The surface this antibody Fv covers is largely greasy: neighbouring strands present nonpolar side chains, a helix runs along one side, and loops at the edges add exposed backbone and a few charges. It belongs to a TusA family sulfurtransferase from Betaproteobacteria, and the stretch modelled may be one domain of the protein. Everything said here about structure or binding is computed; nothing has been measured in a laboratory.

Target sequence: MIEANLVVDASNKTCPLPVLYAKKALQTLSVNDTLLIICTDLKAEDDLKNFCKKKGHLYVSGELKDDKLFIILKKC
Starting design, heavy chain then light chain: VH: QVQLVQSGAEVKKPGASVKVSCRASGYTLKYDASSWVRQAPGQGLEWMGWIRASLSLKDYSQKLQGRVTMTTDTSTNTVYMELRTLQSDDTAVYYCARGPLRTYNNDEGFGMDVWGQGTTVTVSS VL: DVVMTQSPLSLPVTLGQPASISCRSSQSLLLGDGTNYLNWFQQGPGQSPRRLIYKASTRASGVPDRFSGSGSGTDFTLKISRVEAEDVGVYYCMQSRTLRLTFGGGTKVEIK

The predicted pose of the binder on its target:
Amino acid sequence: MIEANLVVDASNKTCPLPVLYAKKALQTLSVNDTLLIICTDLKAEDDLKNFCKKKGHLYVSGELKDDKLFIILKKC
Amino acid sequence: QVQLVQSGAEVKKPGASVKVSCRASGYTLKYDASSWVRQAPGQGLEWMGWIRASLSLKDYSQKLQGRVTMTTDTSTNTVYMELRTLQSDDTAVYYCARGPLRTYNNDEGFGMDVWGQGTTVTVSS
Amino acid sequence: DVVMTQSPLSLPVTLGQPASISCRSSQSLLLGDGTNYLNWFQQGPGQSPRRLIYKASTRASGVPDRFSGSGSGTDFTLKISRVEAEDVGVYYCMQSRTLRLTFGGGTKVEIK
Repeated sequence: MIEANLVVDASNKTCPLPVLYAKKALQTLSVNDTLLIICTDLKAEDDLKNFCKKKGHLYVSGELKDDKLFIILKKC
Repeated sequence: QVQLVQSGAEVKKPGASVKVSCRASGYTLKYDASSWVRQAPGQGLEWMGWIRASLSLKDYSQKLQGRVTMTTDTSTNTVYMELRTLQSDDTAVYYCARGPLRTYNNDEGFGMDVWGQGTTVTVSS
Repeated sequence: DVVMTQSPLSLPVTLGQPASISCRSSQSLLLGDGTNYLNWFQQGPGQSPRRLIYKASTRASGVPDRFSGSGSGTDFTLKISRVEAEDVGVYYCMQSRTLRLTFGGGTKVEIK
């Protein structure tokens, strides 16, 4: 069950693109909306955690499933 | 020509399952979301769920969670909806439709712009 | 889930006259990008639904310009400037702001 307001496909993208995509997508959301970003670069998890901490957003969760990393961020 | 063609009408007894197929032509199904919508006799439209195979994503309406499964067969460009544990109030016309799944890098231009012809499922005791 | 409420339930109209259908959502459909994620569909008798309007006011391809959508936030309107015989049927709004979609209850347009 997906608890997100927007999906970003960052499959087959490496640094810095997953963070750039997340940044741009969060700009379109309202405060407290959630973003599901799908990554295949496993380094993206730490990059997105650092991005959220730096910009004041919330890293909600990350799950590895079917060789894809499903990450939920919350705009704050 | 973009088209969705569904499998034929079904008559089922309570407790059975039904699996409806929806074959796409004119586009590659796995790169778009496919939704299922049902309509009981004389009633409105009820969204059931969506699936997008290229993103390994699917979600179902809360009411149907646990009873519905959506799958794709990319080799035949077909999406399936299976509804289990049928009851009489599951009697409806079942539609497939292209989209929507709002994503950052995909606009809503394909949001339910193409619909299948509908599949009547009758559940009677 | 977002609840969508349409009014009226039934709308008898005279050919050539305007028609107006209201749709209200239980929460705002406006996102931070300024877009309202509200859609309108038409279903003629015995037919599959057809998309008329998306993003609150954008007509889908092939939809006559007598159909227009307006509104923002929680209140939306579909207008038919001059009703034609082929416009009979049931009209539904649908929100797509959330990934789980919800339809309004429908408005039946019929010729009186």

Residues are numbered sequentially along each chain. In the starting design, the heavy-chain CDR-H2 lays Leu55 and Leu57 on the target's strands, Leu57 touching Ile2, Val7, Leu36, Ile38 and Phe70. The heavy-chain CDR-H3 runs beside target residues Asn5 to Asp9, with Tyr104 pairing backbone to backbone with Val7. The light chain holds the target's loops: Gly32 and Asp33 pair with the backbone of Thr28, Arg97 forms a salt bridge with the target's Asp33, and Leu99 sits on Ile2, Ala4 and Val7. Each mutant below is built on the reference, meaning the best design so far.

The first mutant carries the light-chain change Thr98Leu, in CDR-L3. The model suggests that it leaves affinity for the target where it was, and the reference stays. Threonine only grazes the target's Asn5, and leucine does the same. The added greasy bulk probably finds little to cover here.

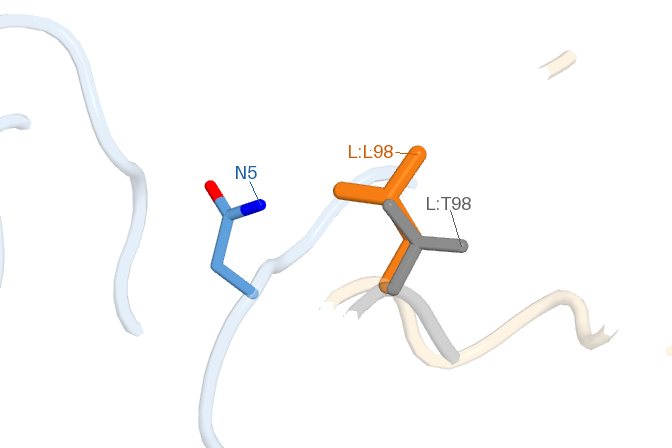
Light-chain Thr98Leu beside the target's Asn5, with the old side chain in gray, the new one in orange and the target residue in blue. Only one of the repeated predictions is pictured each time, with dashes for its possible hydrogen bonds; the description keeps to bonds found in a majority of the models.

The next mutant combines heavy-chain Thr103Ser, in CDR-H3, with light-chain Asp33Ser, in CDR-L1, and Arg100Leu, in CDR-L3. As far as binding the target goes, the combination is predicted to be strongly detrimental, so the reference is kept. In the reference, Thr103 touches Val7, the light-chain Asp33 meets Thr28 through backbone pairing and side-chain contact, and Arg100 lies against Met1. The model finds no reliable placement for the mutant, so its contacts cannot explain the drop or say which change matters most.

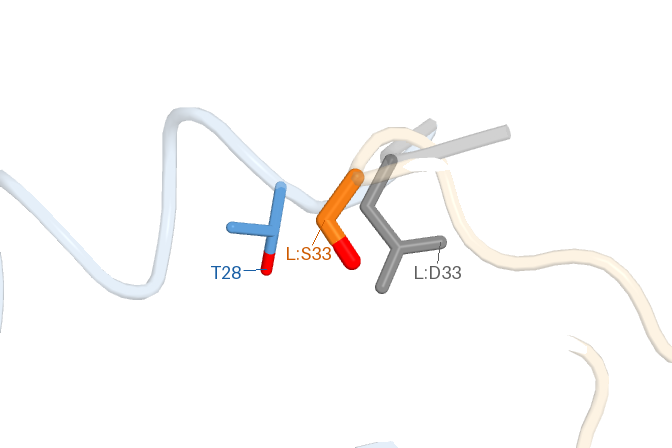
Light-chain Asp33Ser near the target's Thr28.

Heavy-chain Tyr104Trp, in CDR-H3, is now paired with light-chain Thr98Leu. It seems from the predictions that the pair, when placed in the reference, is inconsequential for binding, and the reference does not change. Tyrosine covers Val8, Lys24 and Ala25; tryptophan keeps these, adds Leu6 and Tyr21, and retains the backbone pairing with Val7. Elsewhere, light-chain Leu99 gains backbone pairing with Ala4, while heavy-chain Trp50 loses Ile2. The larger aromatic surface suits this nonpolar patch, but the lost contact may offset it.

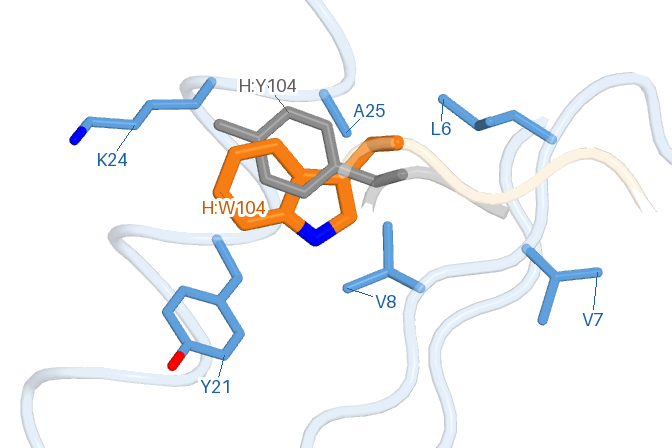
Heavy-chain Tyr104Trp among the target's Leu6, Val7, Val8, Tyr21, Lys24 and Ala25.

Another mutant joins heavy-chain Lys58Tyr, in CDR-H2, to light-chain Arg97Leu, in CDR-L3. With these changes, the predicted affinity of the binder for the target falls sharply, and the reference remains. Lys58 has only a light touch on Ile2, whereas Arg97 makes the salt bridge with the target's Asp33. Leucine has no charge with which to replace that bridge, a likely part of the loss. With no trustworthy pose and two changes at once, the share of each stays open.

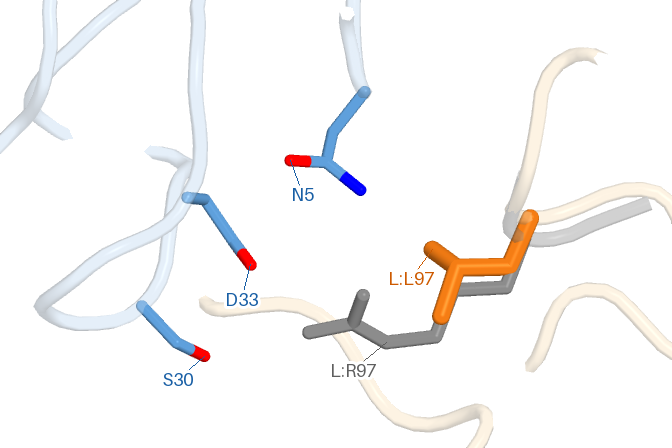
Light-chain Arg97Leu, laid onto the earlier design's pose, near the target's Asn5, Ser30 and Asp33.

Light-chain Leu31Asp, in CDR-L1, is tested alone. The model suggests that it leaves affinity for the target much lower than before, so the reference is retained. Leu31 lies loosely near Thr28, Leu29, Ser30 and Asp33 of the target. Swapping it for aspartate puts a negative charge in the neighbourhood of the target's own acid, and repulsion is a plausible cause, although the mutant's pose is too uncertain to confirm it.

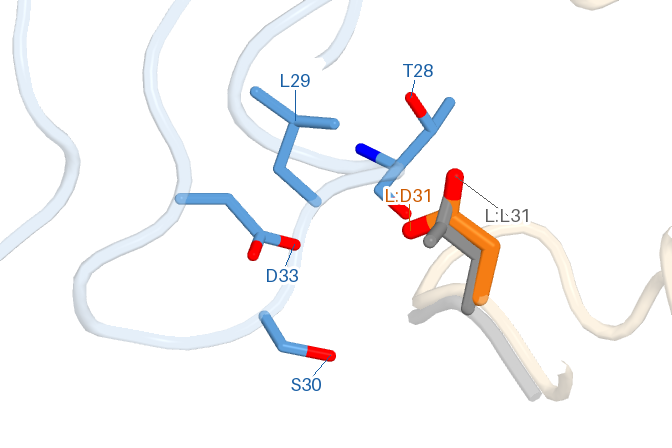
Light-chain Leu31Asp, laid onto the earlier design's pose, near the target's Thr28, Leu29, Ser30 and Asp33.

Three heavy-chain changes come together next: Ser54Asn in CDR-H2, with Pro100Gly and Tyr104Trp in CDR-H3. As far as binding the target goes, Ser54Asn/Pro100Gly/Tyr104Trp is predicted to be highly beneficial, and this mutant becomes the reference. Trp104 again spreads over Leu6, Val8, Tyr21, Lys24 and Ala25 while pairing with Val7. Asn54 loses the backbone hydrogen bond that Ser54 makes to Lys68, and residue 100 has no steady contact either way. Gln62 now reaches Met1, Leu101 reaches Val7 and Asn105 rests on Asp9, though Arg102 lets go of Asn5 and Leu6, and the light-chain Asp33 loses its pairing with Thr28. Since Tyr104Trp beside Thr98Leu brings no gain, the tryptophan may need its new partners; the three are not separated.

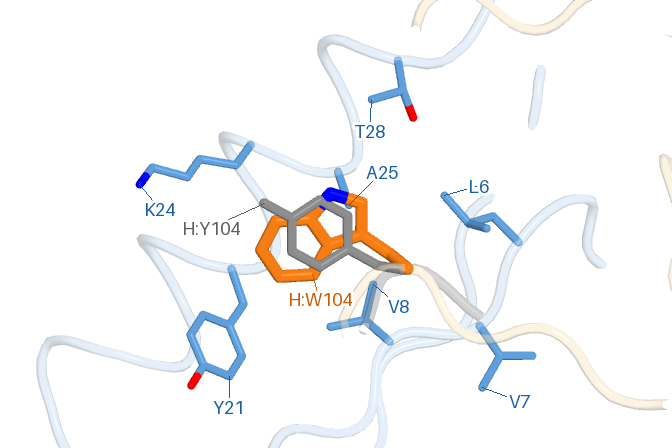
Heavy-chain Tyr104Trp among the target's Leu6, Val7, Val8, Tyr21, Lys24, Ala25 and Thr28.

On this new reference, light-chain Leu31Asp returns together with Thr98Leu. It seems from the predictions that the pair is unfavorable to binding, and the reference holds. Asp31 now rests on Leu29, where leucine made only slight contact, but it also sits close to the target's Asp33, and like charges should repel. Leu98 merely grazes Asn5. Arg102 recovers Asn5 and Leu6, while Asn105 loses Asp9 and Leu99 loses Ile2.

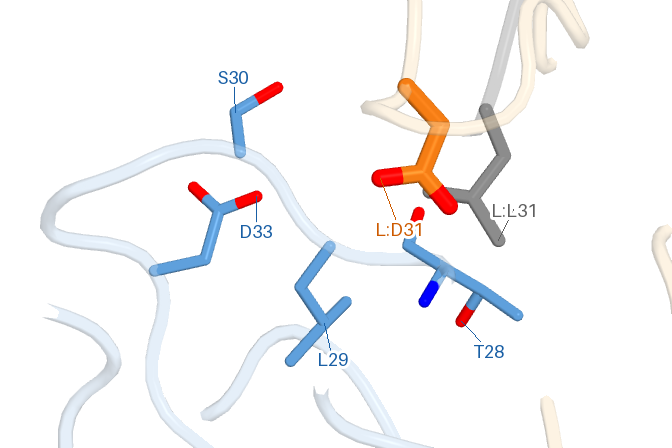
Light-chain Leu31Asp near the target's Thr28, Leu29, Ser30 and Asp33.

The heavy chain then takes Ser56Phe and Asp59Ile, both in CDR-H2, with Trp104Thr in CDR-H3. With these changes, the computed affinity of the binder for the target falls steeply, and the reference stands. Ser56 hydrogen-bonds to Lys68, Asp59 lies on Ile2, and Trp104 covers the broad patch from Leu6 to Ala25. Threonine is far too small to cover that patch, which probably contributes. The mutant has no dependable pose, and the three effects cannot be told apart.

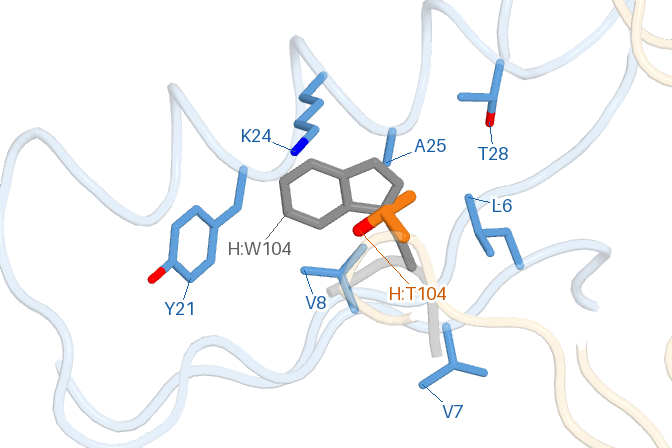
Heavy-chain Trp104Thr among the target's Leu6, Val7, Val8, Tyr21, Lys24, Ala25 and Thr28.

Heavy-chain Leu57Val and Asp59Glu, both in CDR-H2, form the following mutant. The model suggests that they leave affinity for the target far lower than before, and the reference is unchanged. Leu57 fills a greasy area between Val7, Leu36, Ile38 and Phe70; Val57 keeps only Phe70 and picks up Ile2. Glu59 trades Ile2 for Met1, and Gln62 loses Met1. Valine's smaller side chain probably leaves part of the nonpolar surface uncovered, though Asp59Glu may also play a part.

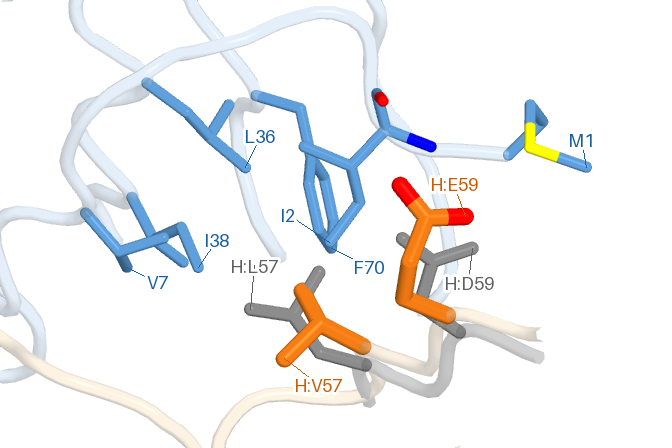
Heavy-chain Leu57Val and Asp59Glu near the target's Met1, Ile2, Val7, Leu36, Ile38 and Phe70.

Light-chain Leu31Asp now stands alone on the current reference. As far as binding the target goes, it is predicted to be detrimental, and the reference persists. The contacts match those seen when Thr98Leu comes with it: aspartate lies on Leu29 but close to the target's Asp33. The drop therefore does not depend on Thr98Leu, and charge repulsion remains the likeliest reason.

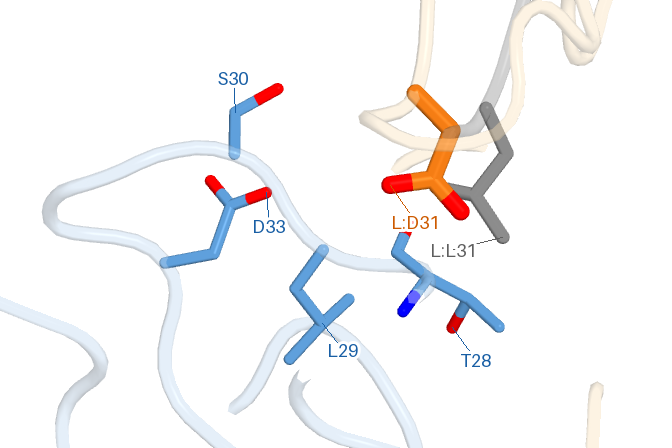
Light-chain Leu31Asp alone, near the target's Thr28, Leu29, Ser30 and Asp33.

The same light-chain position receives a different side chain in Leu31Met. It seems from the predictions that this change, when placed in the reference, is favorable to binding, and the mutant becomes the new reference. Met31 settles on Leu29, which Leu31 only skims. Gly32 gains a backbone hydrogen bond to Ser30, Arg102 regains one to the backbone of Asn5, and Ser56 touches Lys68, at the cost of Gln62's contact with Met1. Methionine probably suits the spot by offering nonpolar contact without a charge.

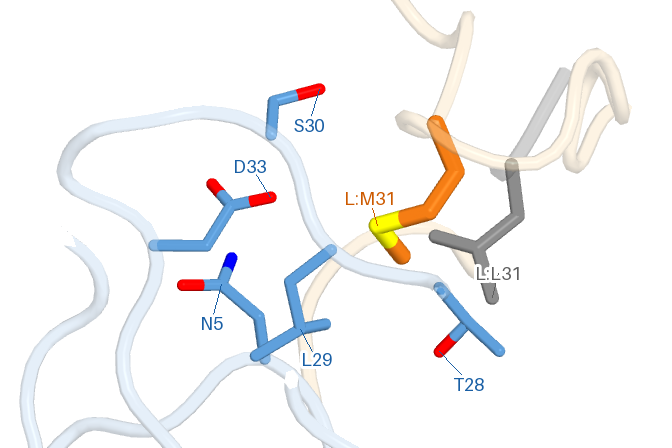
Light-chain Leu31Met near the target's Asn5, Thr28, Leu29, Ser30 and Asp33.

Two CDR-H3 changes in the heavy chain follow, Thr103Val and Asn106Glu. With them, the predicted affinity of the binder for the target rises, and the mutant takes over as the reference. Residue 103 touches Val7 before and after, and residue 106 has no steady contact in either design. Around them, Arg102 gains Leu6 and backbone pairing with Val7, and Leu57 gains Ile38, while Leu101 loses Val7 and Asn105 loses Asp9. Valine is a better nonpolar match for Val7 than threonine, which may help, but the part played by Asn106Glu is unknown.

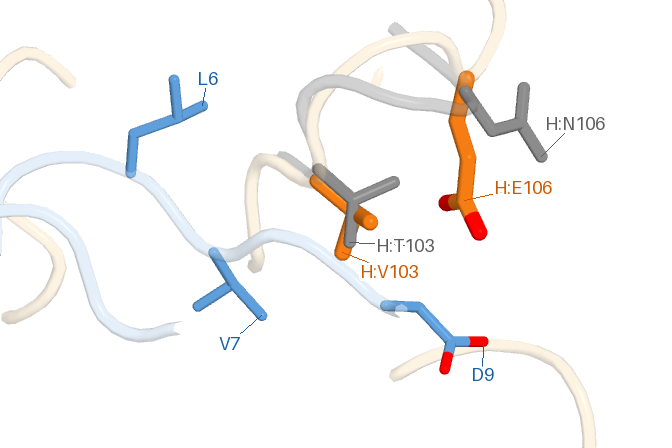
Heavy-chain Thr103Val and Asn106Glu near the target's Leu6, Val7 and Asp9.

Heavy-chain Val103Trp enlarges the side chain at the same CDR-H3 position. The model suggests that it leaves affinity for the target much lower than before, so the reference remains in place. Trp103 still touches Val7, and Leu57 even gains Ile2. However, backbone hydrogen bonds disappear on both chains: Arg102 with Val7, Arg97 with Asn5, and Leu99 with Ala4. Tryptophan is probably too bulky for this position.

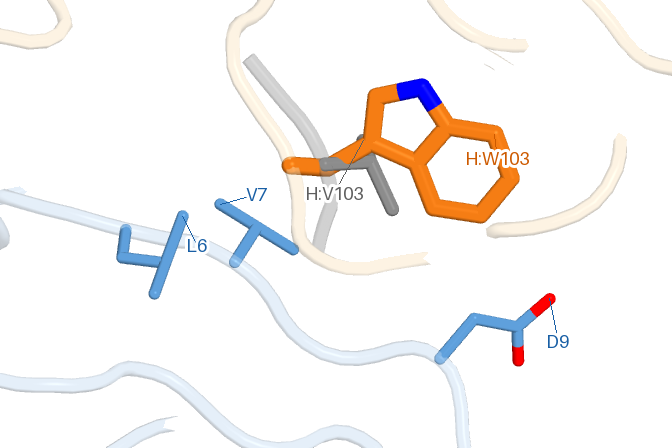
Heavy-chain Val103Trp near the target's Leu6, Val7 and Asp9.

One position earlier in CDR-H3, the heavy-chain change is Arg102Phe. As far as binding the target goes, it is predicted to be detrimental, and the reference carries on. Arg102 bonds to the backbone of Asn5, lies on Leu6 and pairs with Val7; Phe102 keeps only Leu6. The light chain also loses backbone bonds from Arg97 to Asn5 and from Leu99 to Ala4. Phenylalanine can offer greasy contact but has no polar group to replace arginine's hydrogen bond, a likely reason for the drop.

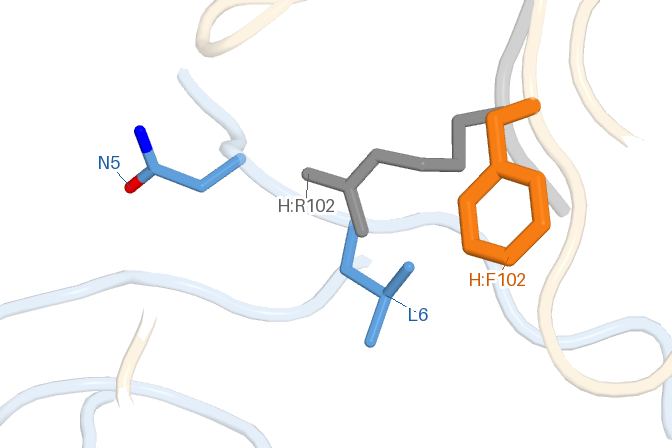
Heavy-chain Arg102Phe near the target's Asn5 and Leu6.

In the light chain's CDR-L3, the change is Leu99Tyr. It seems from the predictions that it is unfavorable to binding, and the reference is kept. Leu99 pairs with the backbone of Ala4 and touches Ala4, Asn5 and Val7. Tyr99 gains Leu6 and a hydrogen bond to the backbone of Val7, but gives up Ala4, while Arg102 loses its pairing with Val7 and Arg97 its backbone bond to Asn5. The larger, more polar side chain perhaps fits this small nonpolar site less well.

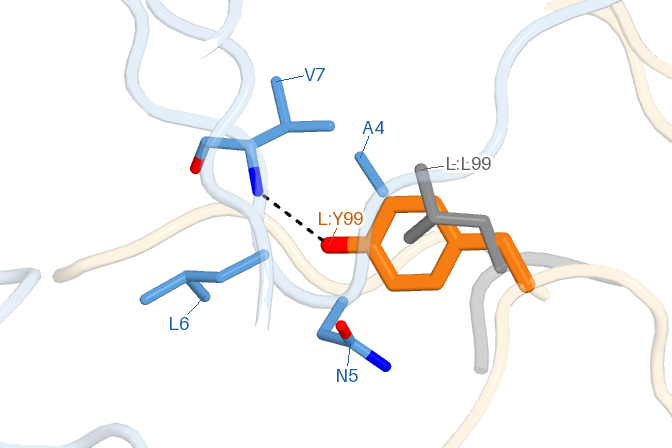
Light-chain Leu99Tyr near the target's Ala4, Asn5, Leu6 and Val7.

The last mutant joins heavy-chain Val103Met, in CDR-H3, to light-chain Arg97His, in CDR-L3. With these changes, the modelled affinity of the binder for the target falls, and the reference does not move. Met103 keeps Val7 and adds Asp9. His97 retains the backbone bond to Asn5 and adds a side-chain one, but loses the salt bridge with the target's Asp33 and the hydrogen bond to Ser30. Histidine is less reliably charged than arginine, which may account for some of the loss; the effect of Val103Met is not isolated.

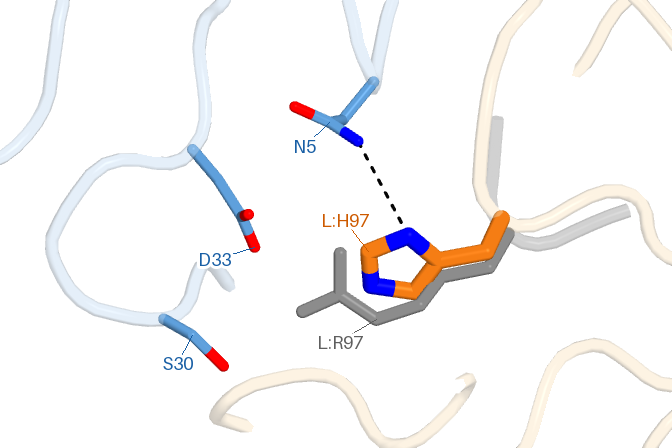
Light-chain Arg97His near the target's Asn5, Ser30 and Asp33.

The overall best is therefore the mutant that added Thr103Val/Asn106Glu. Relative to the start, it carries heavy-chain Ser54Asn, Pro100Gly, Thr103Val, Tyr104Trp and Asn106Glu, and light-chain Leu31Met. Its predicted affinity is far higher than that of the starting design.

Final design, heavy chain then light chain: VH: QVQLVQSGAEVKKPGASVKVSCRASGYTLKYDASSWVRQAPGQGLEWMGWIRANLSLKDYSQKLQGRVTMTTDTSTNTVYMELRTLQSDDTAVYYCARGGLRVWNEDEGFGMDVWGQGTTVTVSS VL: DVVMTQSPLSLPVTLGQPASISCRSSQSLLMGDGTNYLNWFQQGPGQSPRRLIYKASTRASGVPDRFSGSGSGTDFTLKISRVEAEDVGVYYCMQSRTLRLTFGGGTKVEIK

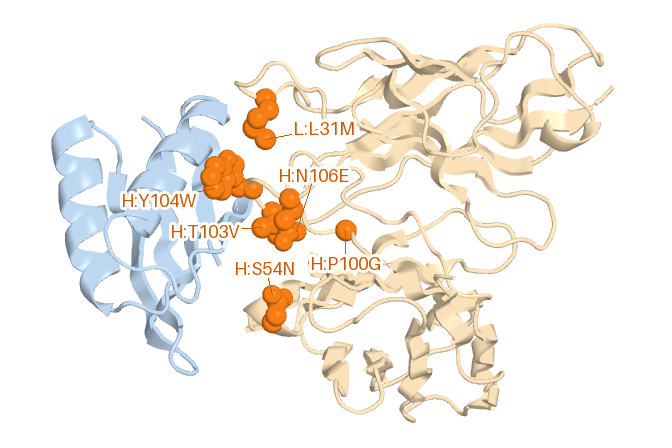
The whole final complex, with the target in pale blue, the binder in pale orange and the side chains that differ from the start as orange spheres.

For this target, the predictions favor a binder that covers the greasy strands and holds the surrounding loops with well-placed polar groups. In the heavy chain, position 57 appears to want leucine's full nonpolar bulk, though the evidence against valine comes with Asp59Glu. Position 104 favors a large aromatic: tryptophan touches the most surface, but its benefit appears only alongside Ser54Asn and Pro100Gly. Position 103 seems to prefer a compact nonpolar side chain such as valine; tryptophan is clearly disfavored, while serine and methionine were tried only in combinations. Position 102 favors arginine, which can both bond to Asn5 and lie on Leu6.

In the light chain, position 31 favors an uncharged, nonpolar side chain, with methionine ahead of leucine. An acid there is best avoided, because the target's Asp33 is close by. That same Asp33 makes arginine the favored choice at position 97, although both replacements, leucine and histidine, came with a second change. Position 99 favors leucine over tyrosine, and position 98 tolerates threonine or leucine with little difference. More broadly, a new contact is not enough if the side chain that makes it brings the wrong charge or comes with the loss of backbone hydrogen bonds nearby.